# Side-chain replacements in a minibinder against a GNAT acetyltransferase

The starting design was a 78-residue minibinder with five strands and a helix, and its target was a GNAT-family acetyltransferase from Actinomycetes. Every structure and outcome here was computed, and none was measured.

Target sequence: MHDENRRAVADVAPLDDQRRYVPALAARYLLLSLREGIWHSMAVCADDTVVGHIMWGRDEDGSYWLGGTMIDGTEQGKGVGRAAVRTLMEWPAQHEGCQELRLSYHPDNAVAARLYASVGFQPTTVSSGDEVVASLSVLDGHPKALNSPSP

Starting binder sequence: MEYIEKYRRESDDGDLTYWEFRYGDLLFVIVRFEGETVVLVINETEDGSEFLLLVELSGEFEDIEEIVEKALRRLRRR

Computed backbone of the complex, before any changes:
Amino acid sequence: MHDENRRAVADVAPLDDQRRYVPALAARYLLLSLREGIWHSMAVCADDTVVGHIMWGRDEDGSYWLGGTMIDGTEQGKGVGRAAVRTLMEWPAQHEGCQELRLSYHPDNAVAARLYASVGFQPTTVSSGDEVVASLSVLDGHPKALNSPSP
Amino acid sequence: MEYIEKYRRESDDGDLTYWEFRYGDLLFVIVRFEGETVVLVINETEDGSEFLLLVELSGEFEDIEEIVEKALRRLRRR
Repeated sequence: MHDENRRAVADVAPLDDQRRYVPALAARYLLLSLREGIWHSMAVCADDTVVGHIMWGRDEDGSYWLGGTMIDGTEQGKGVGRAAVRTLMEWPAQHEGCQELRLSYHPDNAVAARLYASVGFQPTTVSSGDEVVASLSVLDGHPKALNSPSP
Repeated sequence: MEYIEKYRRESDDGDLTYWEFRYGDLLFVIVRFEGETVVLVINETEDGSEFLLLVELSGEFEDIEEIVEKALRRLRRR
């Protein structure tokens, strides 16, 4: 992530009522990804404007975790978060070795729950702290993406 | 630029086009879905994949090279 993007991402903030479930600023996710080598933070942009953060990481079993998804409160409701997640879901479907996508969110965070359900994530019985872990099978989430033509 | 891999798949939920374009160690994943264009930029090295940037691009595009150039400019800003 370039320095200009990193500075803009650090100031990304959720809506005030969402701060019960997520950090006050995306800067916390940037610090987490610097400390934990499996996480890769990305700026989420709408054209030339940084509007959010998302991070992505590969687990020991070859599954991928989506984390730190935050769209600035002034940019929420425009679909950019859903579009970003959908795009990230397509990459693992085209790469061998990935069988499952995972994420977690606080069960009372209705915005997150609706977003992830809308792209096919299913909550599981597993918890990560006080968050619900949800998952998506790569084969089931994208029927034709897994059978795309070989180069 | 070395070469580009591109392919398309149809989805029951709508038109989805998935394209890959490689430029050195950079992989550009381009997904178009119902008029939305999103680019995921990944640095792929022998050590693995580093995910750098997601850009939703507005407007209409004539070809993949135009999309890649726009994402490259955003990636290279300081």

The binder's fifth strand paired with a target strand, with backbone hydrogen bonds running from binder Leu54 and Glu56 to target Ala43, Cys45 and Asp47. Its sheet covered a target helix, where binder Val29, Leu40, Ile42, Ser49 and Phe51 gathered around target Trp91. Nearby, binder Arg9 formed a salt bridge with target Glu90, while the binder's helix reached the target's amino terminus.

Each mutant was made from, and compared with, the incumbent, meaning the best design so far. Residues below belong to the binder unless assigned to the target.

## R8K/L53I

Compared with the incumbent, R8K/L53I produced about equivalent predicted binding and was not kept. Position 8 had no stable target contact with either side chain. On strand 5, Leu53 had rested on target Ala43, whereas Ile53 met target Cys45, and Leu54 lost target Met42. The site appeared to tolerate a reshaped aliphatic group.

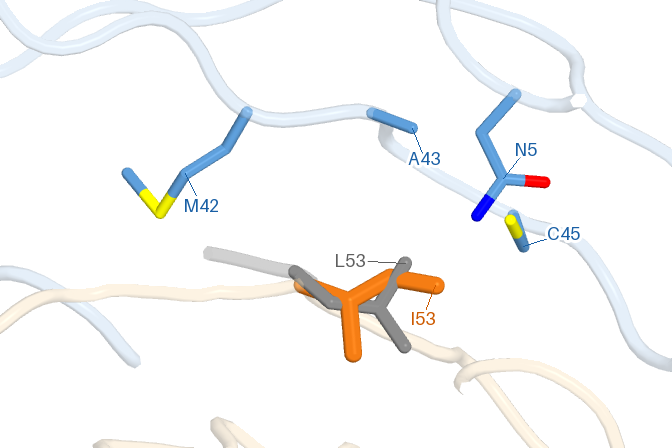
L53I near target Met42, Ala43 and Cys45, with the old side chain gray, the new one orange and target residues blue. Throughout, dashed lines are the polar contacts of just the one model drawn; some don't hold up in repeat predictions, and the text doesn't count them.

## R9D/L75Q

Of the incumbent and the R9D/L75Q mutant, the better predicted binder was the incumbent, by far. The mutant could not be placed reliably. Aspartate in place of Arg9 would turn a salt bridge with target Glu90 into a meeting of like charges. That was a plausible cause, although helix residue Leu75, which had only grazed target His2, changed too.

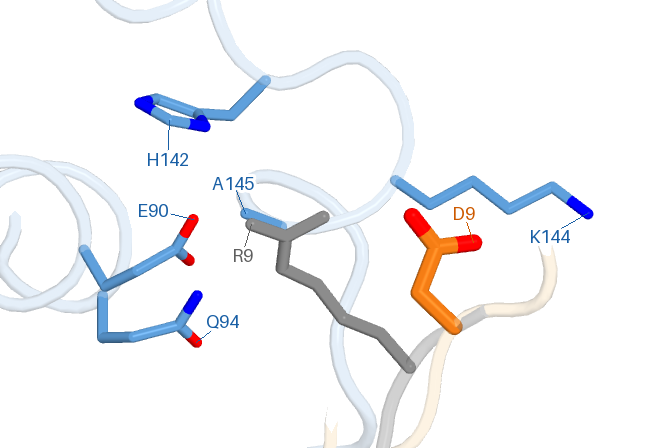
R9D laid onto the earlier pose, near target Glu90 and Gln94.

## R8E/R78K

Relative to the incumbent, R8E/R78K did not appreciably alter the predicted association. Glu8 made no lasting target contact. Terminal Arg78 had brushed target His2 and Glu4, while Lys78 made a backbone hydrogen bond with the latter, and Asp13 gained a salt bridge to target Arg86. Such polar contacts compete with water, which may explain why the incumbent stayed.

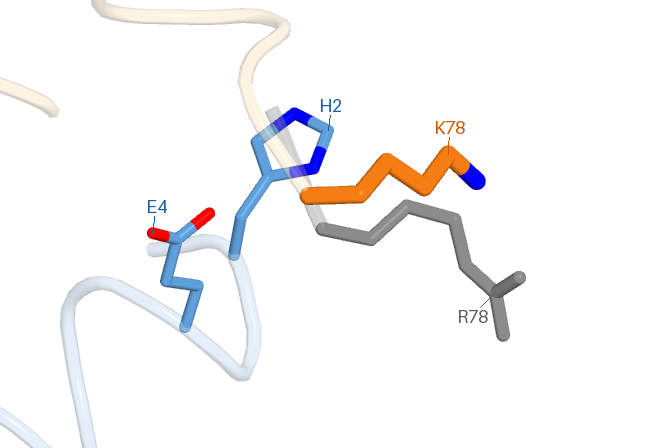
R78K beside target His2 and Glu4.

## Y18N/L53Y

Y18N/L53Y was predicted to weaken binding greatly, and no dependable complex emerged. Tyr18 on strand 2 had lain against target Glu90 and Gln94, a surface that asparagine would cover poorly. Tyrosine at 53 might also have crowded the strand pairing near target Ala43.

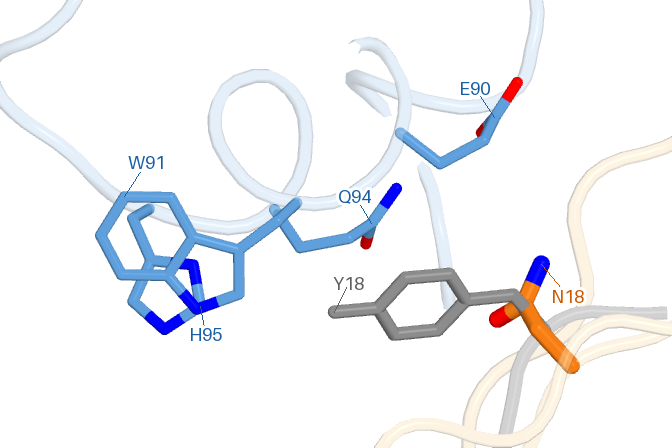
Y18N laid onto the earlier pose, near target Glu90, Trp91 and Gln94.

## E10D/L52M

The E10D/L52M mutant was modelled to bind about as strongly as the incumbent and was set aside. Neither acid at position 10 engaged the target, and Met52, like the leucine before it, only skimmed target Met42. New packing of Arg9 on target Pro143 and Val55 on target Asp47 brought no evident benefit.

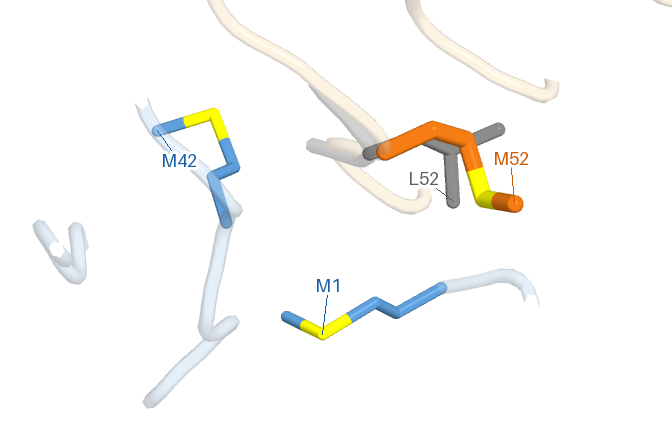
L52M beside target Met1 and Met42.

## L16F/E50D

For L16F/E50D, binding was expected to fall sharply, and the binder's placement became uncertain. Leu16 on strand 2 had leaned on target Glu90, where a rigid ring may have fitted badly. Glu50 had no steady target partner, but aspartate is less suited to strands and could have unsettled strand 5.

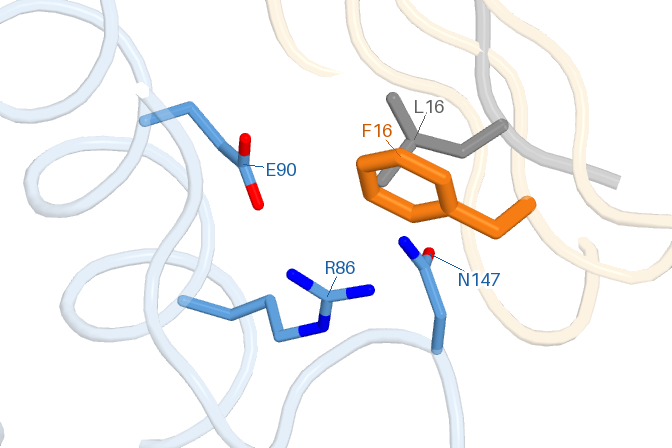
L16F near target Arg86, Glu90 and Asn147.

## R8D/F51Y

R8D/F51Y produced far looser predicted binding than the incumbent, with no trustworthy pose. Phe51 had nestled among target Met42, Trp56, Tyr64 and Trp91. Tyrosine would bring a hydroxyl into this largely nonpolar pocket, a costly group to bury without a partner. Since position 8 lacked stable contacts and had tolerated glutamate, F51Y was the likelier cause.

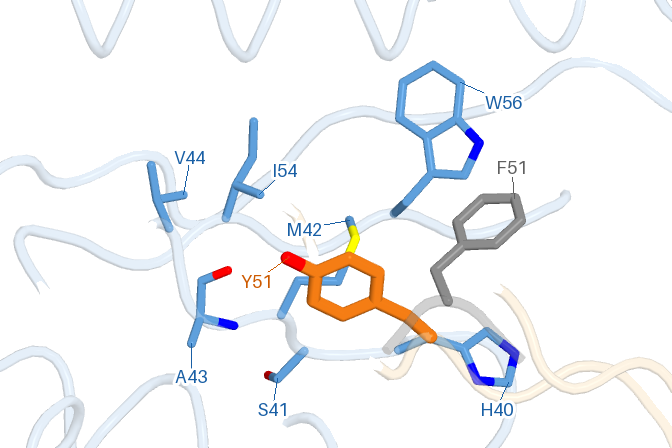
F51Y laid onto the earlier pose, near target Met42, Val44 and Trp56.

## E20Q/E50K

Between the incumbent and E20Q/E50K, the predictions strongly preferred the incumbent. The mutant had no convincing placement, yet Glu20 had merely brushed target Gln94 and His95, and Glu50 had held no steady contact. The contacts did not explain this result.

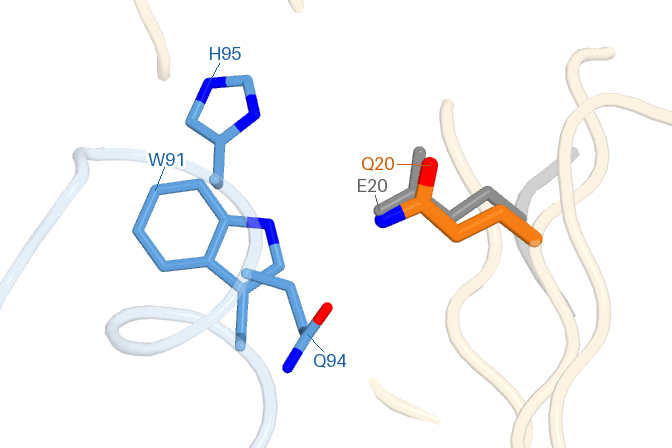
E20Q near target Trp91, Gln94 and His95.

## F51E/L75P

Relative to the incumbent, F51E/L75P greatly weakened the computed association and left the pose unresolved. Glutamate would put a charge where Phe51 had met the hydrophobic pocket around target Trp91. Leu75 had scarcely reached the target, but proline, which lacks a backbone amide hydrogen, could have distorted the end of the binder's helix.

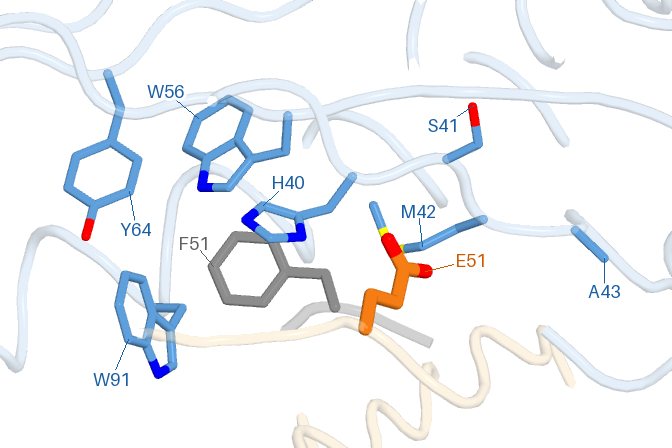
F51E laid onto the earlier pose, near target Met42, Trp56, Tyr64 and Trp91.

## L75Y/R78Q

L75Y/R78Q was predicted to strengthen binding and became the incumbent. Tyr75 made no steady target contact, while Gln78 settled against target His2, which arginine had only grazed. Target Asp47 gained packing from Val55, a salt bridge from Lys70 and a hydrogen bond to its backbone from Arg74.

Meanwhile, Leu53 lost target Ala43, and Leu54 lost target Met42 and Thr87. Closer engagement of the target's Asp47 loop may have outweighed those losses, though neither replacement could be credited alone.

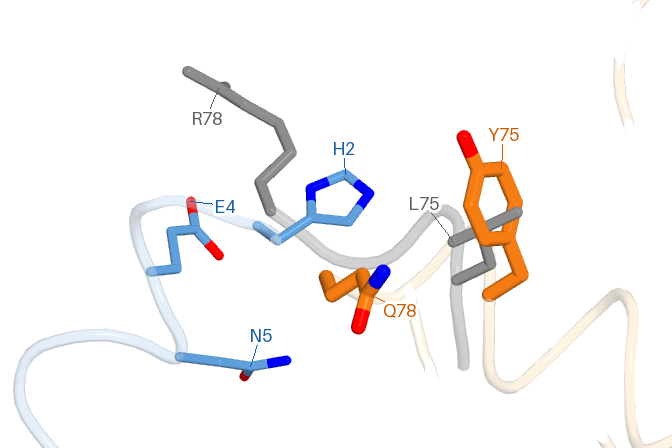
R78Q and L75Y near target His2, Glu4 and Asn5, with the old binder laid onto the new pose.

## E34R/L54M

The E34R/L54M mutant was computed to bind much more weakly than the new incumbent. Loop position 34 remained unengaged. Met54 kept leucine's contacts, including target Ala84 and Leu88, and added target Thr87 and a backbone bond with target Ala43. However, Leu40 lost target Leu88, and Lys70 and Arg74 lost their polar bonds to target Asp47. The local gains may have come at the expense of the wider fit.

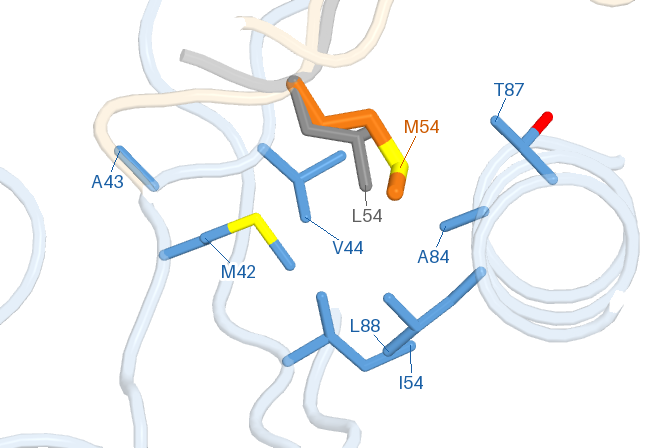
L54M among target Ala43, Ala84, Thr87 and Leu88.

## F51P/R74I

For F51P/R74I, binding was expected to rise, and both replacements joined L75Y/R78Q in the incumbent. Pro51 retained phenylalanine's contacts with target Met42, Trp56 and Trp91, suggesting that a compact nonpolar ring sufficed. Ile74 still lay against target Asp47 and Asp48, though without arginine's hydrogen bond and salt bridge.

Elsewhere, Val29 met target Trp91, Leu53 met target Cys45 and Gln78 made a backbone hydrogen bond with target His2, while Leu54 lost target Leu88. The benefit may have come from this reseating, to which either replacement could have contributed.

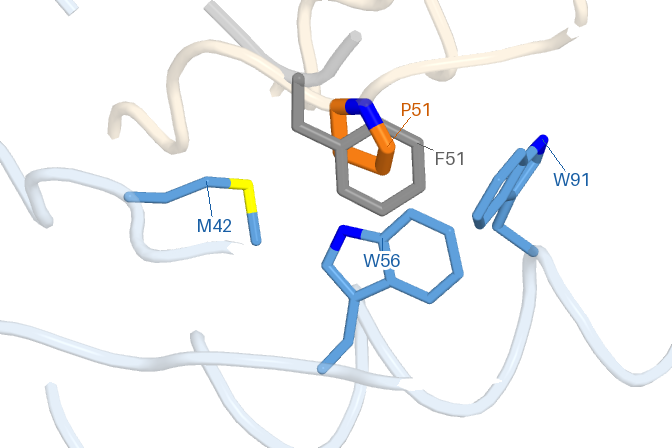
F51P among target Met42, Trp56 and Trp91.

## P51L/V55P

Compared with the incumbent, P51L/V55P gave much looser predicted binding and no reliable complex. Val55 had touched target Cys45 and Asp47 from between the strand-pairing residues Leu54 and Glu56, so proline there probably disturbed the backbone. Leucine kept position 51 nonpolar, and its own effect could not be separated.

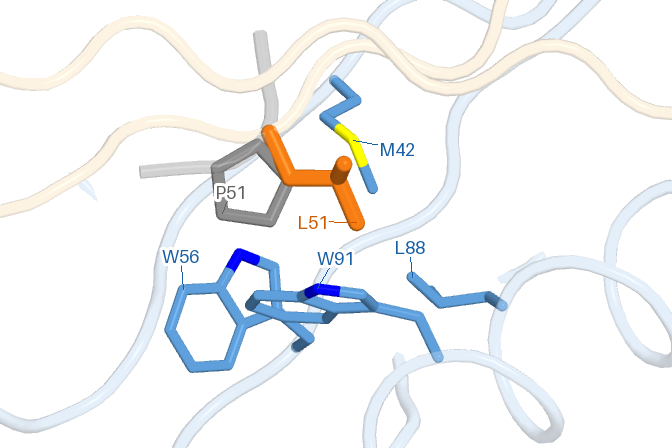
P51L laid onto the earlier pose, near target Met42, Trp56 and Trp91.

## L40A/S58K

Of the incumbent and L40A/S58K, the incumbent was by far the better predicted binder. Leu40 on strand 4 had reached target Met42, Leu88 and Trp91, whereas alanine only grazed target Thr87, probably leaving a hollow. Lys58 kept the backbone bond to target Asp47 but traded serine's other hydrogen bond for packing. A new salt bridge from Glu36 to target Arg86 evidently did not compensate.

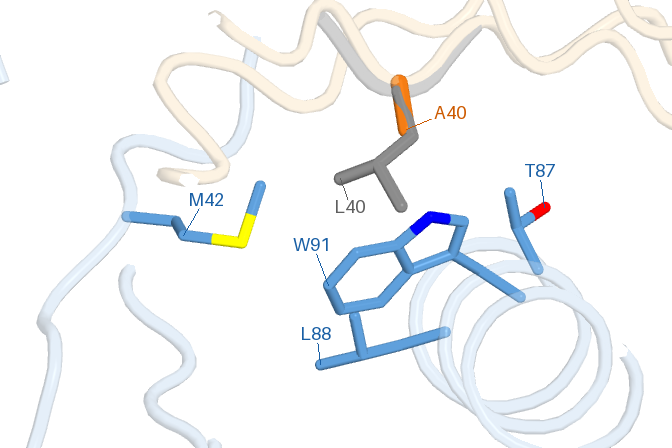
L40A near target Met42, Thr87, Leu88 and Trp91.

## Y7H/E56H

Relative to the incumbent, Y7H/E56H left the modelled association about the same and was not adopted. His7 gave up tyrosine's hydrogen bond and packing with target Gln94, perhaps offset by gains such as a salt bridge from Glu34 to target Arg82. His56 preserved the bonds to target Cys45 and Asp47, consistent with their being made by the backbone.

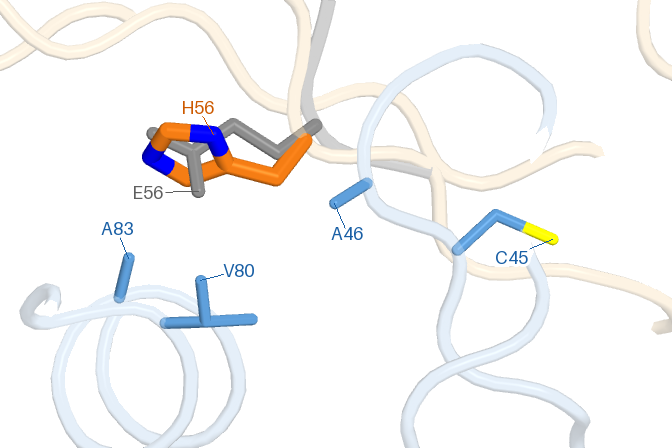
E56H near target Cys45, Ala46, Val80 and Ala83.

## L53R/L57A

L53R/L57A was predicted to weaken binding severely, with no well-defined pose. Leu53 had covered target Ala43 and Cys45, a small nonpolar patch probably ill suited to arginine. Leu57 had hardly touched target Asp47, but trimming it might have loosened the binder's own fold.

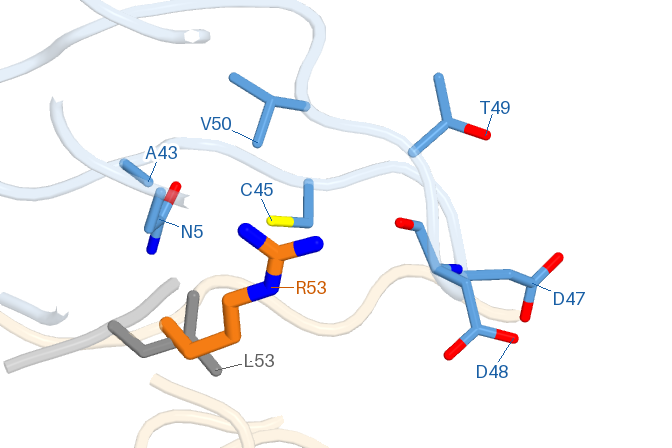
L53R laid onto the earlier pose, near target Ala43, Cys45 and Asp47.

## R9H/L40E

The R9H/L40E mutant was modelled to bind far more weakly than the incumbent and could not be positioned with confidence. Histidine, shorter and mostly neutral, would poorly replace Arg9 opposite target Glu90. Glu40 would bury a charge against target Met42, Leu88 and Trp91. Either change could have been responsible.

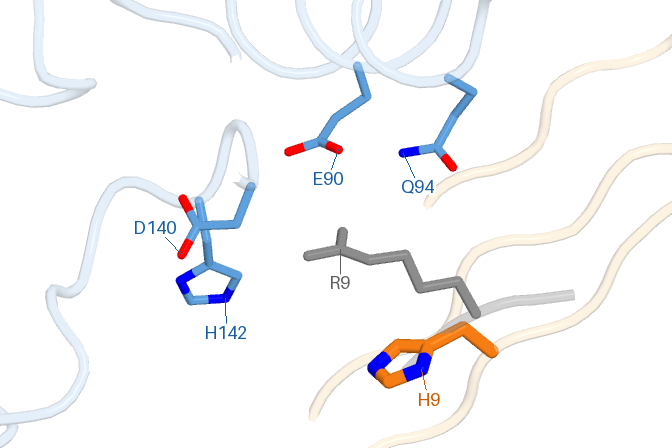
R9H laid onto the earlier pose, near target Glu90 and Gln94.

## E34D/V38I

For E34D/V38I, binding was expected to fall. Asp34 gained a salt bridge to target Arg82, and Ile38 on strand 4 added target Ala83 to valine's contact with target Thr87. Yet Tyr7 lost its hydrogen bond to target Gln94, and Val31 lost target Glu90. The extra bulk may have shifted the sheet on the target helix.

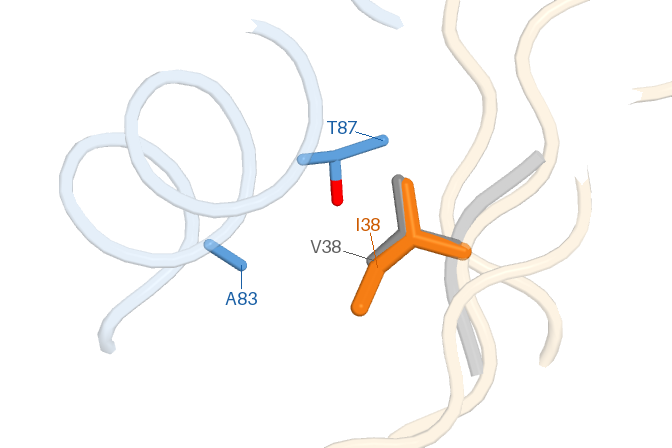
V38I beside target Ala83 and Thr87.

## L40R/L54V

L40R/L54V produced far looser predicted binding than the incumbent, and no credible pose was found. Arginine would bring a long, charged side chain into the patch around target Leu88 and Trp91. The shorter valine might also have failed to reach target Ala84 and Thr87 as Leu54 had.

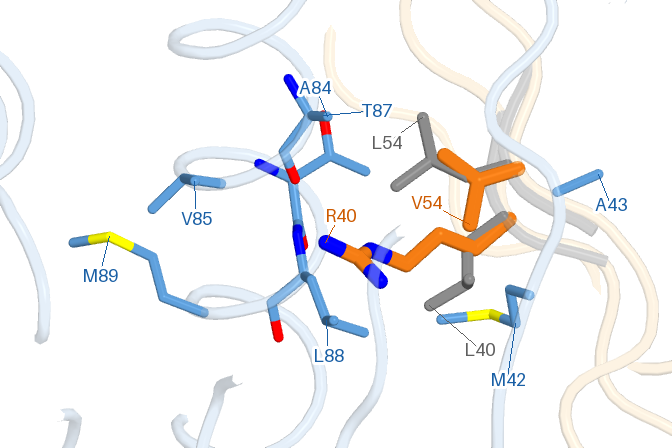
L40R and L54V laid onto the earlier pose, near target Met42, Ala84, Thr87 and Leu88.

## The final design

The best design carried F51P/R74I/L75Y/R78Q. It was predicted to bind far better than the start, with a confidently modelled interface.

Final binder sequence: MEYIEKYRRESDDGDLTYWEFRYGDLLFVIVRFEGETVVLVINETEDGSEPLLLVELSGEFEDIEEIVEKALRIYRRQ

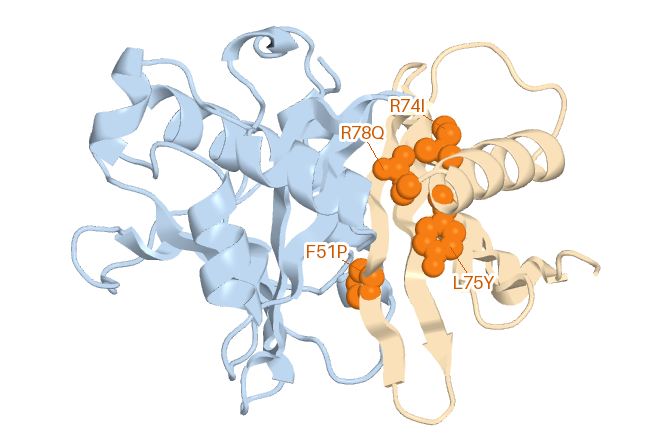
The final complex, with the target pale blue, the binder pale orange and side chains that differ from the start as orange spheres.

## What this target wants from a binder

The predictions favored a nonpolar center against target Met42, Trp56, Leu88 and Trp91, with leucine at binder position 40 and a nonpolar ring at 51, proline in the best design. They also favored intact backbone pairing through positions 54 and 56, supported by aliphatic side chains at 53 to 55. Position 56 tolerated histidine, while mutants that replaced Leu54 fared much worse.

Around that center, the preferred designs kept Arg9, Leu16 and Tyr18 against target Glu90, and a compact Val38 against target Thr87. The best design engaged the target's acidic Asp47 and Asp48 loop through Ser58, the positive Lys70 and Arg77, and the nonpolar Ile74, with Gln78 reaching target His2 and Asn5.

The predictions disfavored mutants with a charged or very small residue at 40, a hydroxyl or charge at 51, arginine or tyrosine at 53, or proline at 55. Because replacements came in pairs, these preferences remain inferences. Added peripheral salt bridges were no dependable sign of stronger predicted binding, so each new contact is best weighed against what the rest of the interface gives up.